# Side-chain changes in a minibinder against a DUF3775 protein

The binder covers a mostly helical surface of a DUF3775 domain-containing protein from Alphaproteobacteria. Alanines and larger aliphatic side chains offer nonpolar contact here, among numerous glutamates and aspartates.

Target sequence: MVLGEVLERLGDEAYAAETLVALEDLNLMVQVEAAGRPFGEDIGEYAAGASRRFAQIASDEDWLALMTALERADDAGTACLKHMLEWSLRHDAKSADEGCGGECTCERS

Starting binder sequence: SLEKVKKLIELYPHLMAQLRKMFIEKVLEAIEELERGELGGETVEERIRKIRRRFRRREKRITEKFARMIERELNQ

The 76-residue binder uses two helices. Helix 1 lies against target E13, A14, L26, E33 and the stretch from D42 to E45, while helix 2 covers target A14, E18, V21, A22, E24 and M29.

All structures here are modelled, and each outcome is a prediction drawn from them, not a measurement. Every variant is made from and compared with the working design, the best sequence up to that point.

## 1. K7Y

Binder K7, on helix 1, only grazes target V30. With tyrosine in its place, the variant underperforms in silico, and the starting design stays. The model cannot place this variant reliably on the target, so no contacts are available to explain the result.

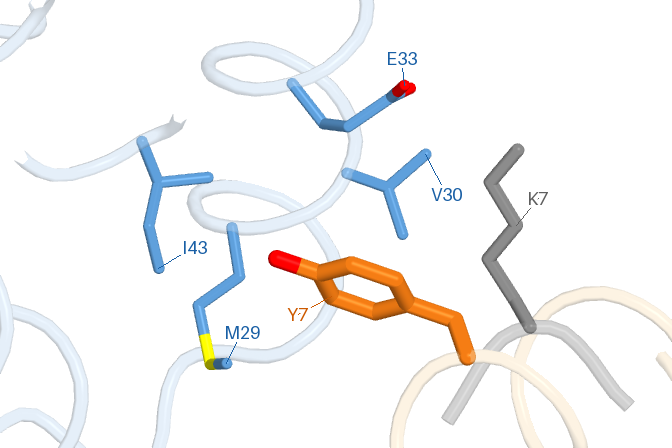
K7Y near target M29, V30, E33 and I43, with the old side chain in gray, the new one in orange and target residues in blue. Only one of the repeated predictions is pictured each time, with dashes for its possible hydrogen bonds; some don't hold up in repeat predictions, and the text doesn't count them.

## 2. R58I

On helix 2, binder R58 rests against target A14 and E18 and forms a salt bridge with the latter. Isoleucine is expected to help greatly, and R58I enters the working design.

I58 touches the same two residues without the charge pair, and binder R54 gains a salt bridge to target D12. A compact hydrophobic side chain may suit the methyl group of target A14 and the aliphatic stem of E18 better than a long, flexible arginine does.

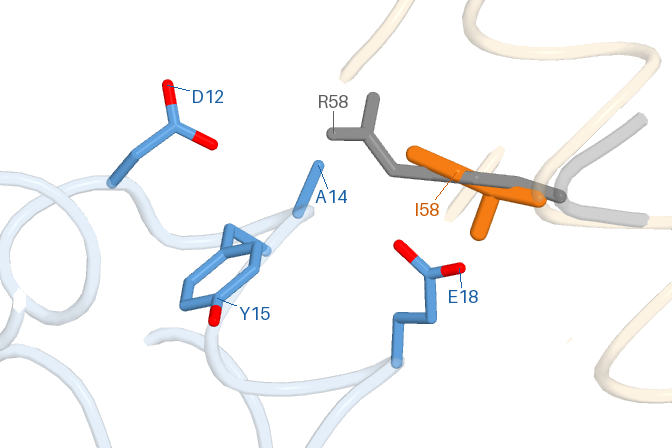
R58I with target D12, A14, Y15 and E18.

## 3. Q18Y

Binder Q18, on helix 1, lies against the target loop residue D42. The tyrosine variant underperforms by a wide margin in silico and is set aside.

Y18 spreads over target E13, D42, G44 and E45, hydrogen bonding to E13 and the backbone of E45. Binder K21 loses its salt bridge to target E45, although an unfavorable approach of binder E25 to target E13 also disappears. Despite its added contacts, the ring may be too bulky to let the helix settle.

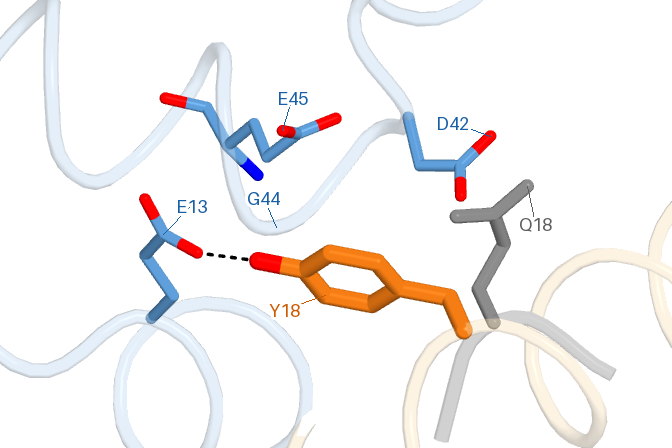
Q18Y with target E13, D42, G44 and E45.

## 4. M22I, K65F and F66W

Binder M22, on helix 1, contacts target E13 and A14. On helix 2, K65 lies along target V21, A22 and E24, pairing with that glutamate, and F66 meets target V21 and M29. Together, the three mutations are expected to hurt badly, and none is kept.

No dependable bound arrangement emerges. Removing a charge pair and adding aromatic bulk are plausible causes, but the blame cannot be assigned to any one mutation.

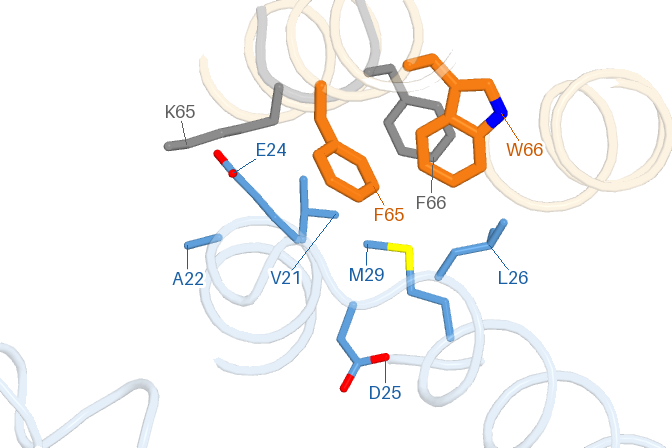
K65F and F66W with target V21, A22, E24, D25, L26 and M29.

## 5. Q18K

Lysine replaces binder Q18, the glutamine resting on target D42. In silico this variant underperforms severely, so glutamine stays.

K18 touches target D42 and bridges to E45, while binder K21 loses its own bridge to that glutamate. Contacts gained elsewhere, including binder L19 with target A14, do not compensate. The new lysine seems to take over its neighbor's partner, and, like tyrosine, it may be too large for this spot.

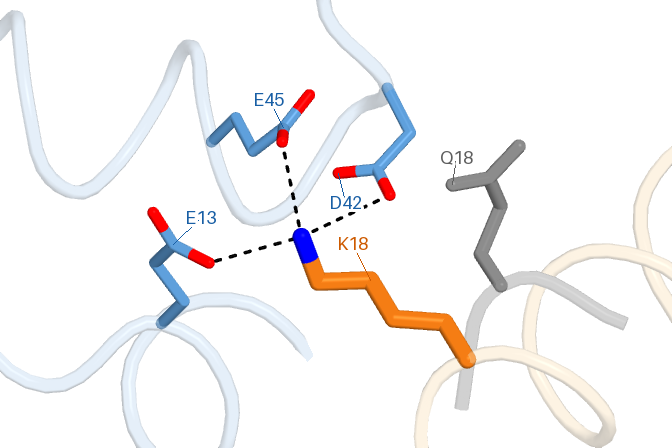
Q18K with target E13, D42 and E45.

## 6. Q18S, F55L and R57I

Binder Q18 contacts target D42, while on helix 2, F55 sits against target A14 and R57 forms a salt bridge with target E18. Changing all three makes little predicted difference, and the working design stands.

S18 stays against target D42 and adds a hydrogen bond to it. L55 only brushes target A14, and I57 has no lasting contact. A gain at one position could be masking a loss at another, but this variant cannot separate them.

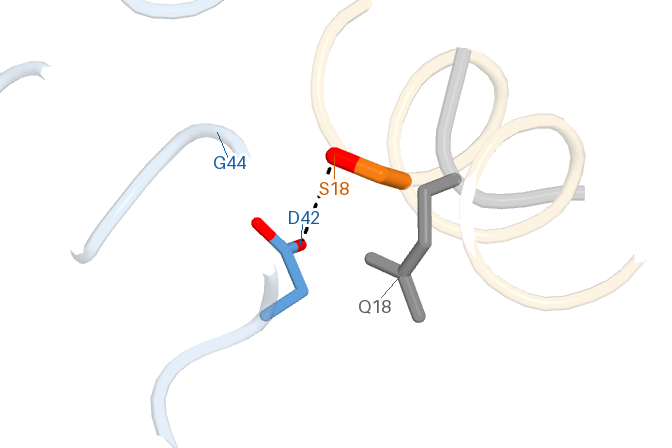
Q18S with target D42 and G44.

## 7. R57K

Binder R57, paired with target E18, becomes lysine. The mutation is expected to hurt and is not carried forward.

K57 retains the positive charge but makes no steady contact with the target. Lysine probably lacks the reach, or the broad hydrogen-bonding tip, that lets arginine engage the glutamate from here.

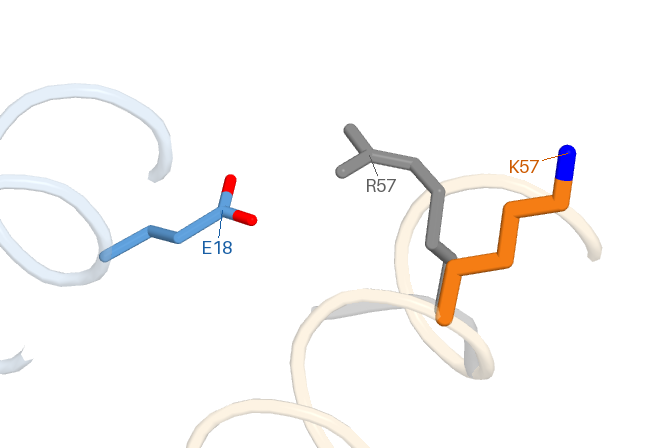
R57K with target E18.

## 8. Q18A

Binder Q18, against target D42, is shortened to alanine. The variant outperforms the working design in silico and replaces it.

A18 still touches target D42, and binder I62 loses its contact with target E18, so no added interaction explains the gain. Taken with the tyrosine, lysine and serine variants, the result suggests that a small side chain lets helix 1 sit more comfortably against this loop. Alanine's strong preference for helices may contribute too.

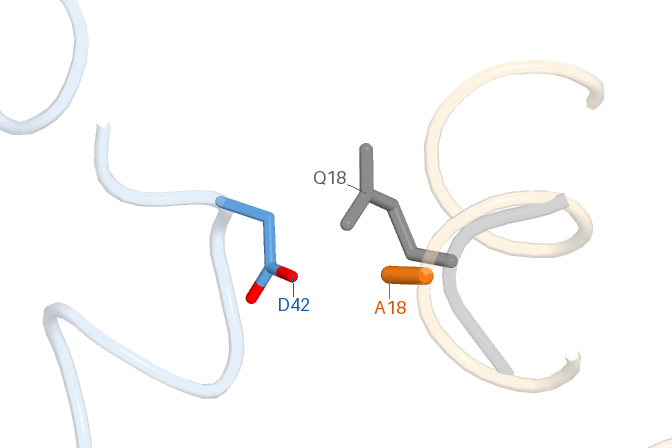
Q18A with target D42.

## 9. H14K

Binder H14, on helix 1, has no persistent partner on the target. Lysine here is expected to help, and H14K joins R58I and Q18A in the working design.

K14 lies against target E33 and forms a salt bridge with it. It also approaches the positive target R37, but the new pairing appears to outweigh that repulsion.

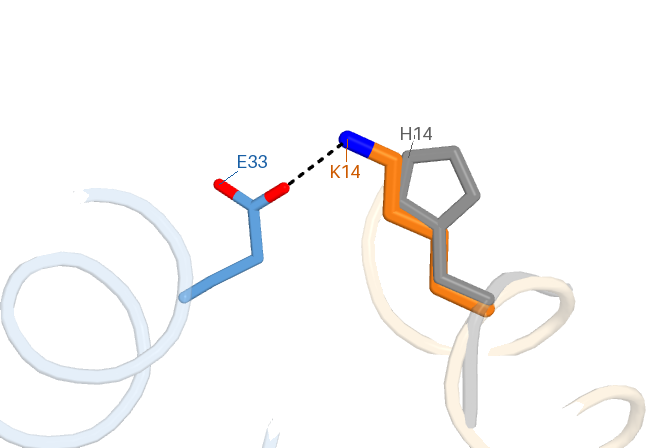
H14K with target E33.

## 10. M69I

Toward the end of helix 2, binder M69 reaches target E24, L26 and M29. The isoleucine variant underperforms heavily in silico, and methionine is retained.

I69 keeps only the contact with target E24. Both side chains are hydrophobic, but the shorter, β-branched isoleucine apparently cannot extend to the nonpolar patch formed by target L26 and M29.

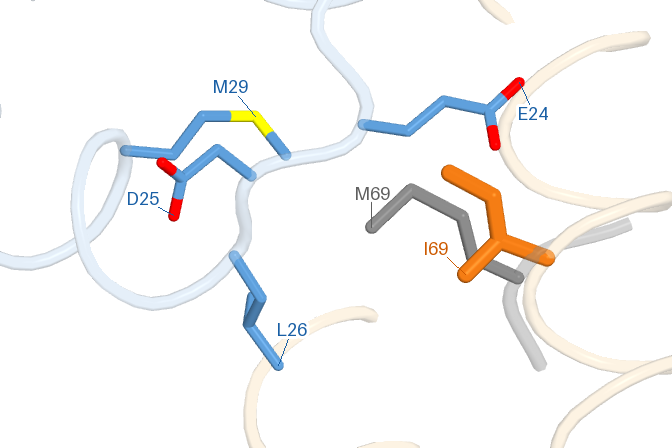
M69I with target E24, D25, L26 and M29.

## 11. M22F, R54M and F55W

Binder M22 covers target E13 and A14, R54 on helix 2 pairs with target D12, and F55 also meets target A14. This combination is expected to hurt substantially and is dropped.

F22 keeps methionine's partners, but M54 hardly reaches target D12 and W55 has no stable contact. Binder L19 and F23 now touch target A14. Larger rings may disturb the fit around that alanine, though their effects cannot be separated from each other or from the lost charge.

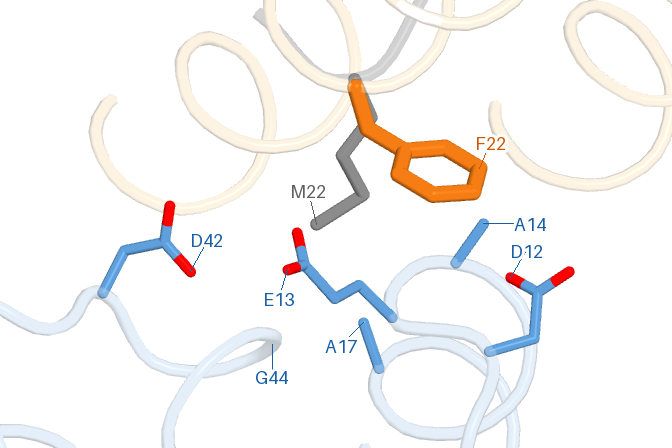
M22F with target D12, E13, A14, A17, D42 and G44.

## 12. K14Y, R54K and R68I

Binder K14, R54 and R68 form salt bridges with target E33, D12 and E24, respectively. The triple variant performs about as well as the working design in silico and is not adopted.

K54 preserves the bridge to target D12, whereas Y14 loses steady contact and I68 only skims target E24. Elsewhere, binder K21 and K26 lose salt bridges, while binder L19, I62 and K65 gain packing contacts. The added packing may offset the lost charge pairs.

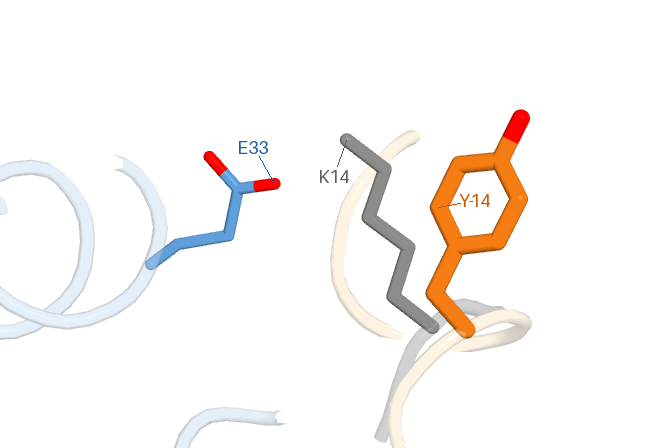
K14Y with target E33.

## 13. K7F

In the current working design, binder K7 rests on target L26 and V30. Phenylalanine is expected neither to help nor to hurt, so lysine remains.

F7 keeps both contacts and extends to target M29 and E33. However, binder L11 and K14 both lose hold of target E33, including the K14 salt bridge. The ring seems to gain its contacts at its neighbors' expense.

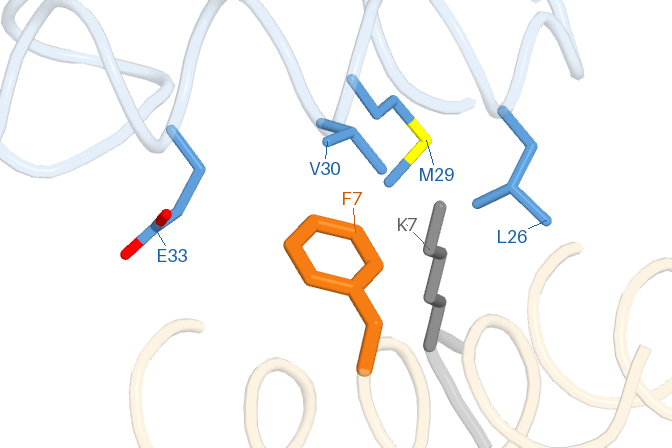
K7F with target L26, M29, V30 and E33.

## 14. R68N

Binder R68, on helix 2, pairs with target E24. Asparagine leaves the prediction essentially unchanged and is not kept.

N68 makes no consistent contact with the target. The bridge is probably dispensable because binder K65 and R72 can also supply positive charge around target E24.

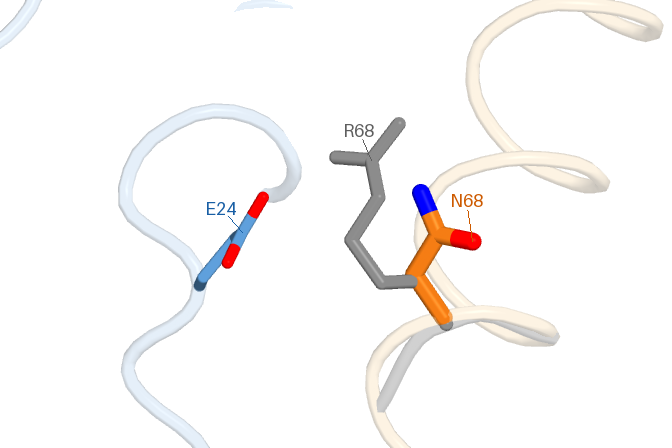
R68N with target E24.

## 15. K6E

Binder K6, on helix 1, has no regular contact with the target. Reversing its charge is neutral in silico, and the working design stays as it is.

E6 does not engage the target either. The position is likely too far from the acidic surface for its charge to matter much.

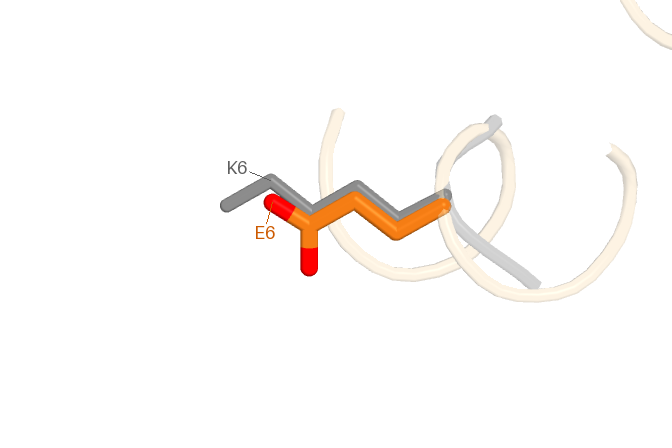
K6E, with no target residue near enough to be drawn.

## 16. K4N, E25K and K65R

On helix 1, binder K4 touches target L26, and binder E25 sits near the like-charged target E13. On helix 2, K65 lies against target V21 and E24, bridging to the latter. With all three mutations, the variant outperforms in silico and becomes the working design.

N4 still touches target L26. K25 forms salt bridges with target E13 and E45, and binder K21 gains one with target D42. R65 rests on target V21 and A22 while keeping the bridge to E24. Turning repulsion into attraction at position 25 is a plausible contributor, but none of these mutations is tested alone.

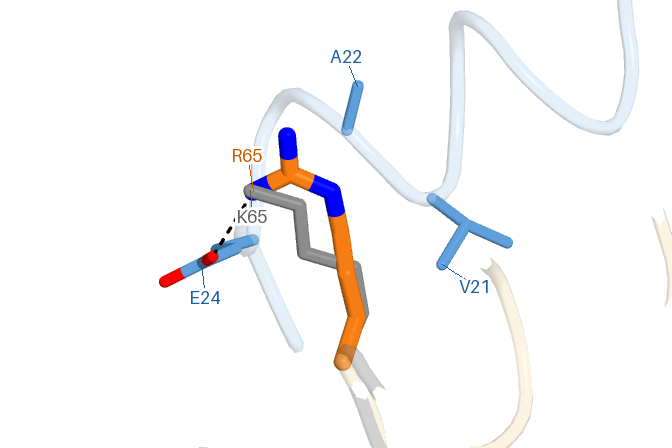
K65R with target V21, A22 and E24.

## 17. R54N

Asparagine replaces binder R54, which pairs with target D12. The variant comes out about level in silico, and arginine stays.

N54 has no steady partner, but binder R57 picks up a salt bridge to target E18 and I58 regains contact with target A14. These shifts may make up for the missing bridge.

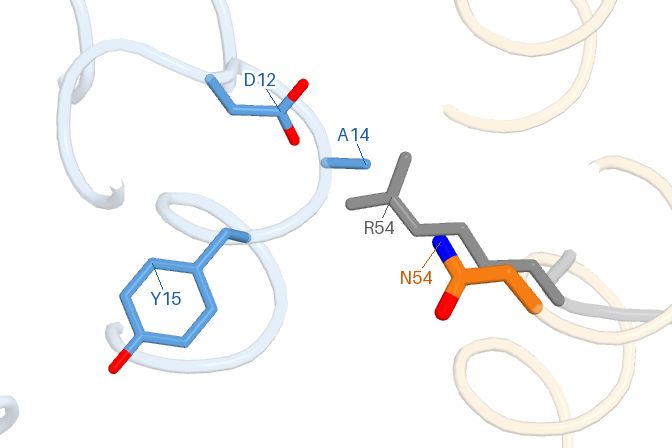
R54N with target D12, A14 and Y15.

## 18. K7M

Binder K7, lying across target L26 and V30, becomes methionine. No appreciable change is expected, and the mutation is not taken up.

M7 touches the same two residues. This suggests that lysine makes these contacts through its aliphatic stem, which methionine can mimic.

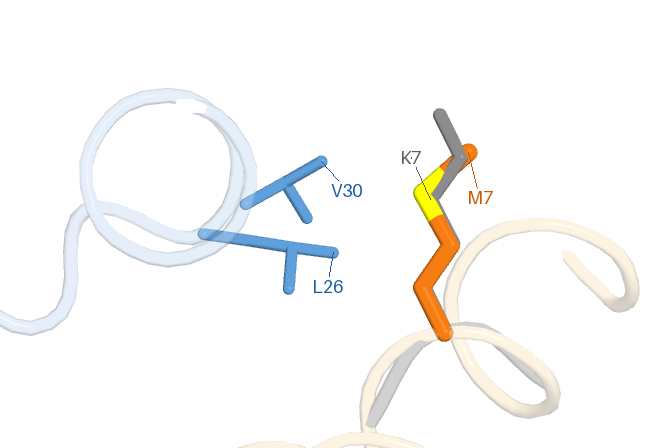
K7M with target L26 and V30.

## The final design

The best design overall is variant 16, carrying K4N, H14K, Q18A, E25K, R58I and K65R. It far outperforms the starting design in silico, and its interface is predicted with confidence.

Final binder sequence: SLENVKKLIELYPKLMAALRKMFIKKVLEAIEELERGELGGETVEERIRKIRRRFRRIEKRITERFARMIERELNQ

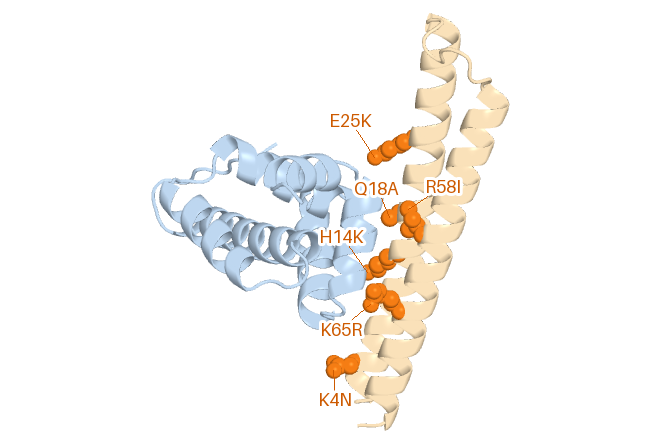
The whole final complex, with the target in pale blue, the binder in pale orange and the side chains that differ from the start as orange spheres.

## What this target wants from a binder

The predictions favor hydrophobic side chains matched in shape to the target's nonpolar patches. The clearest cases are isoleucine at binder position 58, beside target A14 and E18, and methionine at 69, long enough to reach target L26 and M29. Binder L8, L11, L15, M22, F55, I62 and F66 supply further modelled packing. At binder position 18, facing target D42, the small alanine fares best.

Around these contacts, the predictions favor positive side chains that reach a carboxylate: binder K14 for target E33, K21 and K25 for the target E13, D42 and E45 cluster, R61 for target E18, and R65 and R72 for target E24. Support for K25 and R65 comes only from their combination with N4. Arginine is preferred to lysine at binder position 57, although its salt bridge comes and goes. The bridges from binder positions 54 and 68 can each be lost at little predicted cost.

The predictions argue against tyrosine or lysine at binder position 18, isoleucine at 69, and the combined mutations that add aromatic bulk at 22 and 55 or at 65 and 66. Position 7 tolerates phenylalanine and methionine, while tyrosine fares worse in the starting design. Across the series, a new contact needs to be weighed against what the neighboring residues give up for it.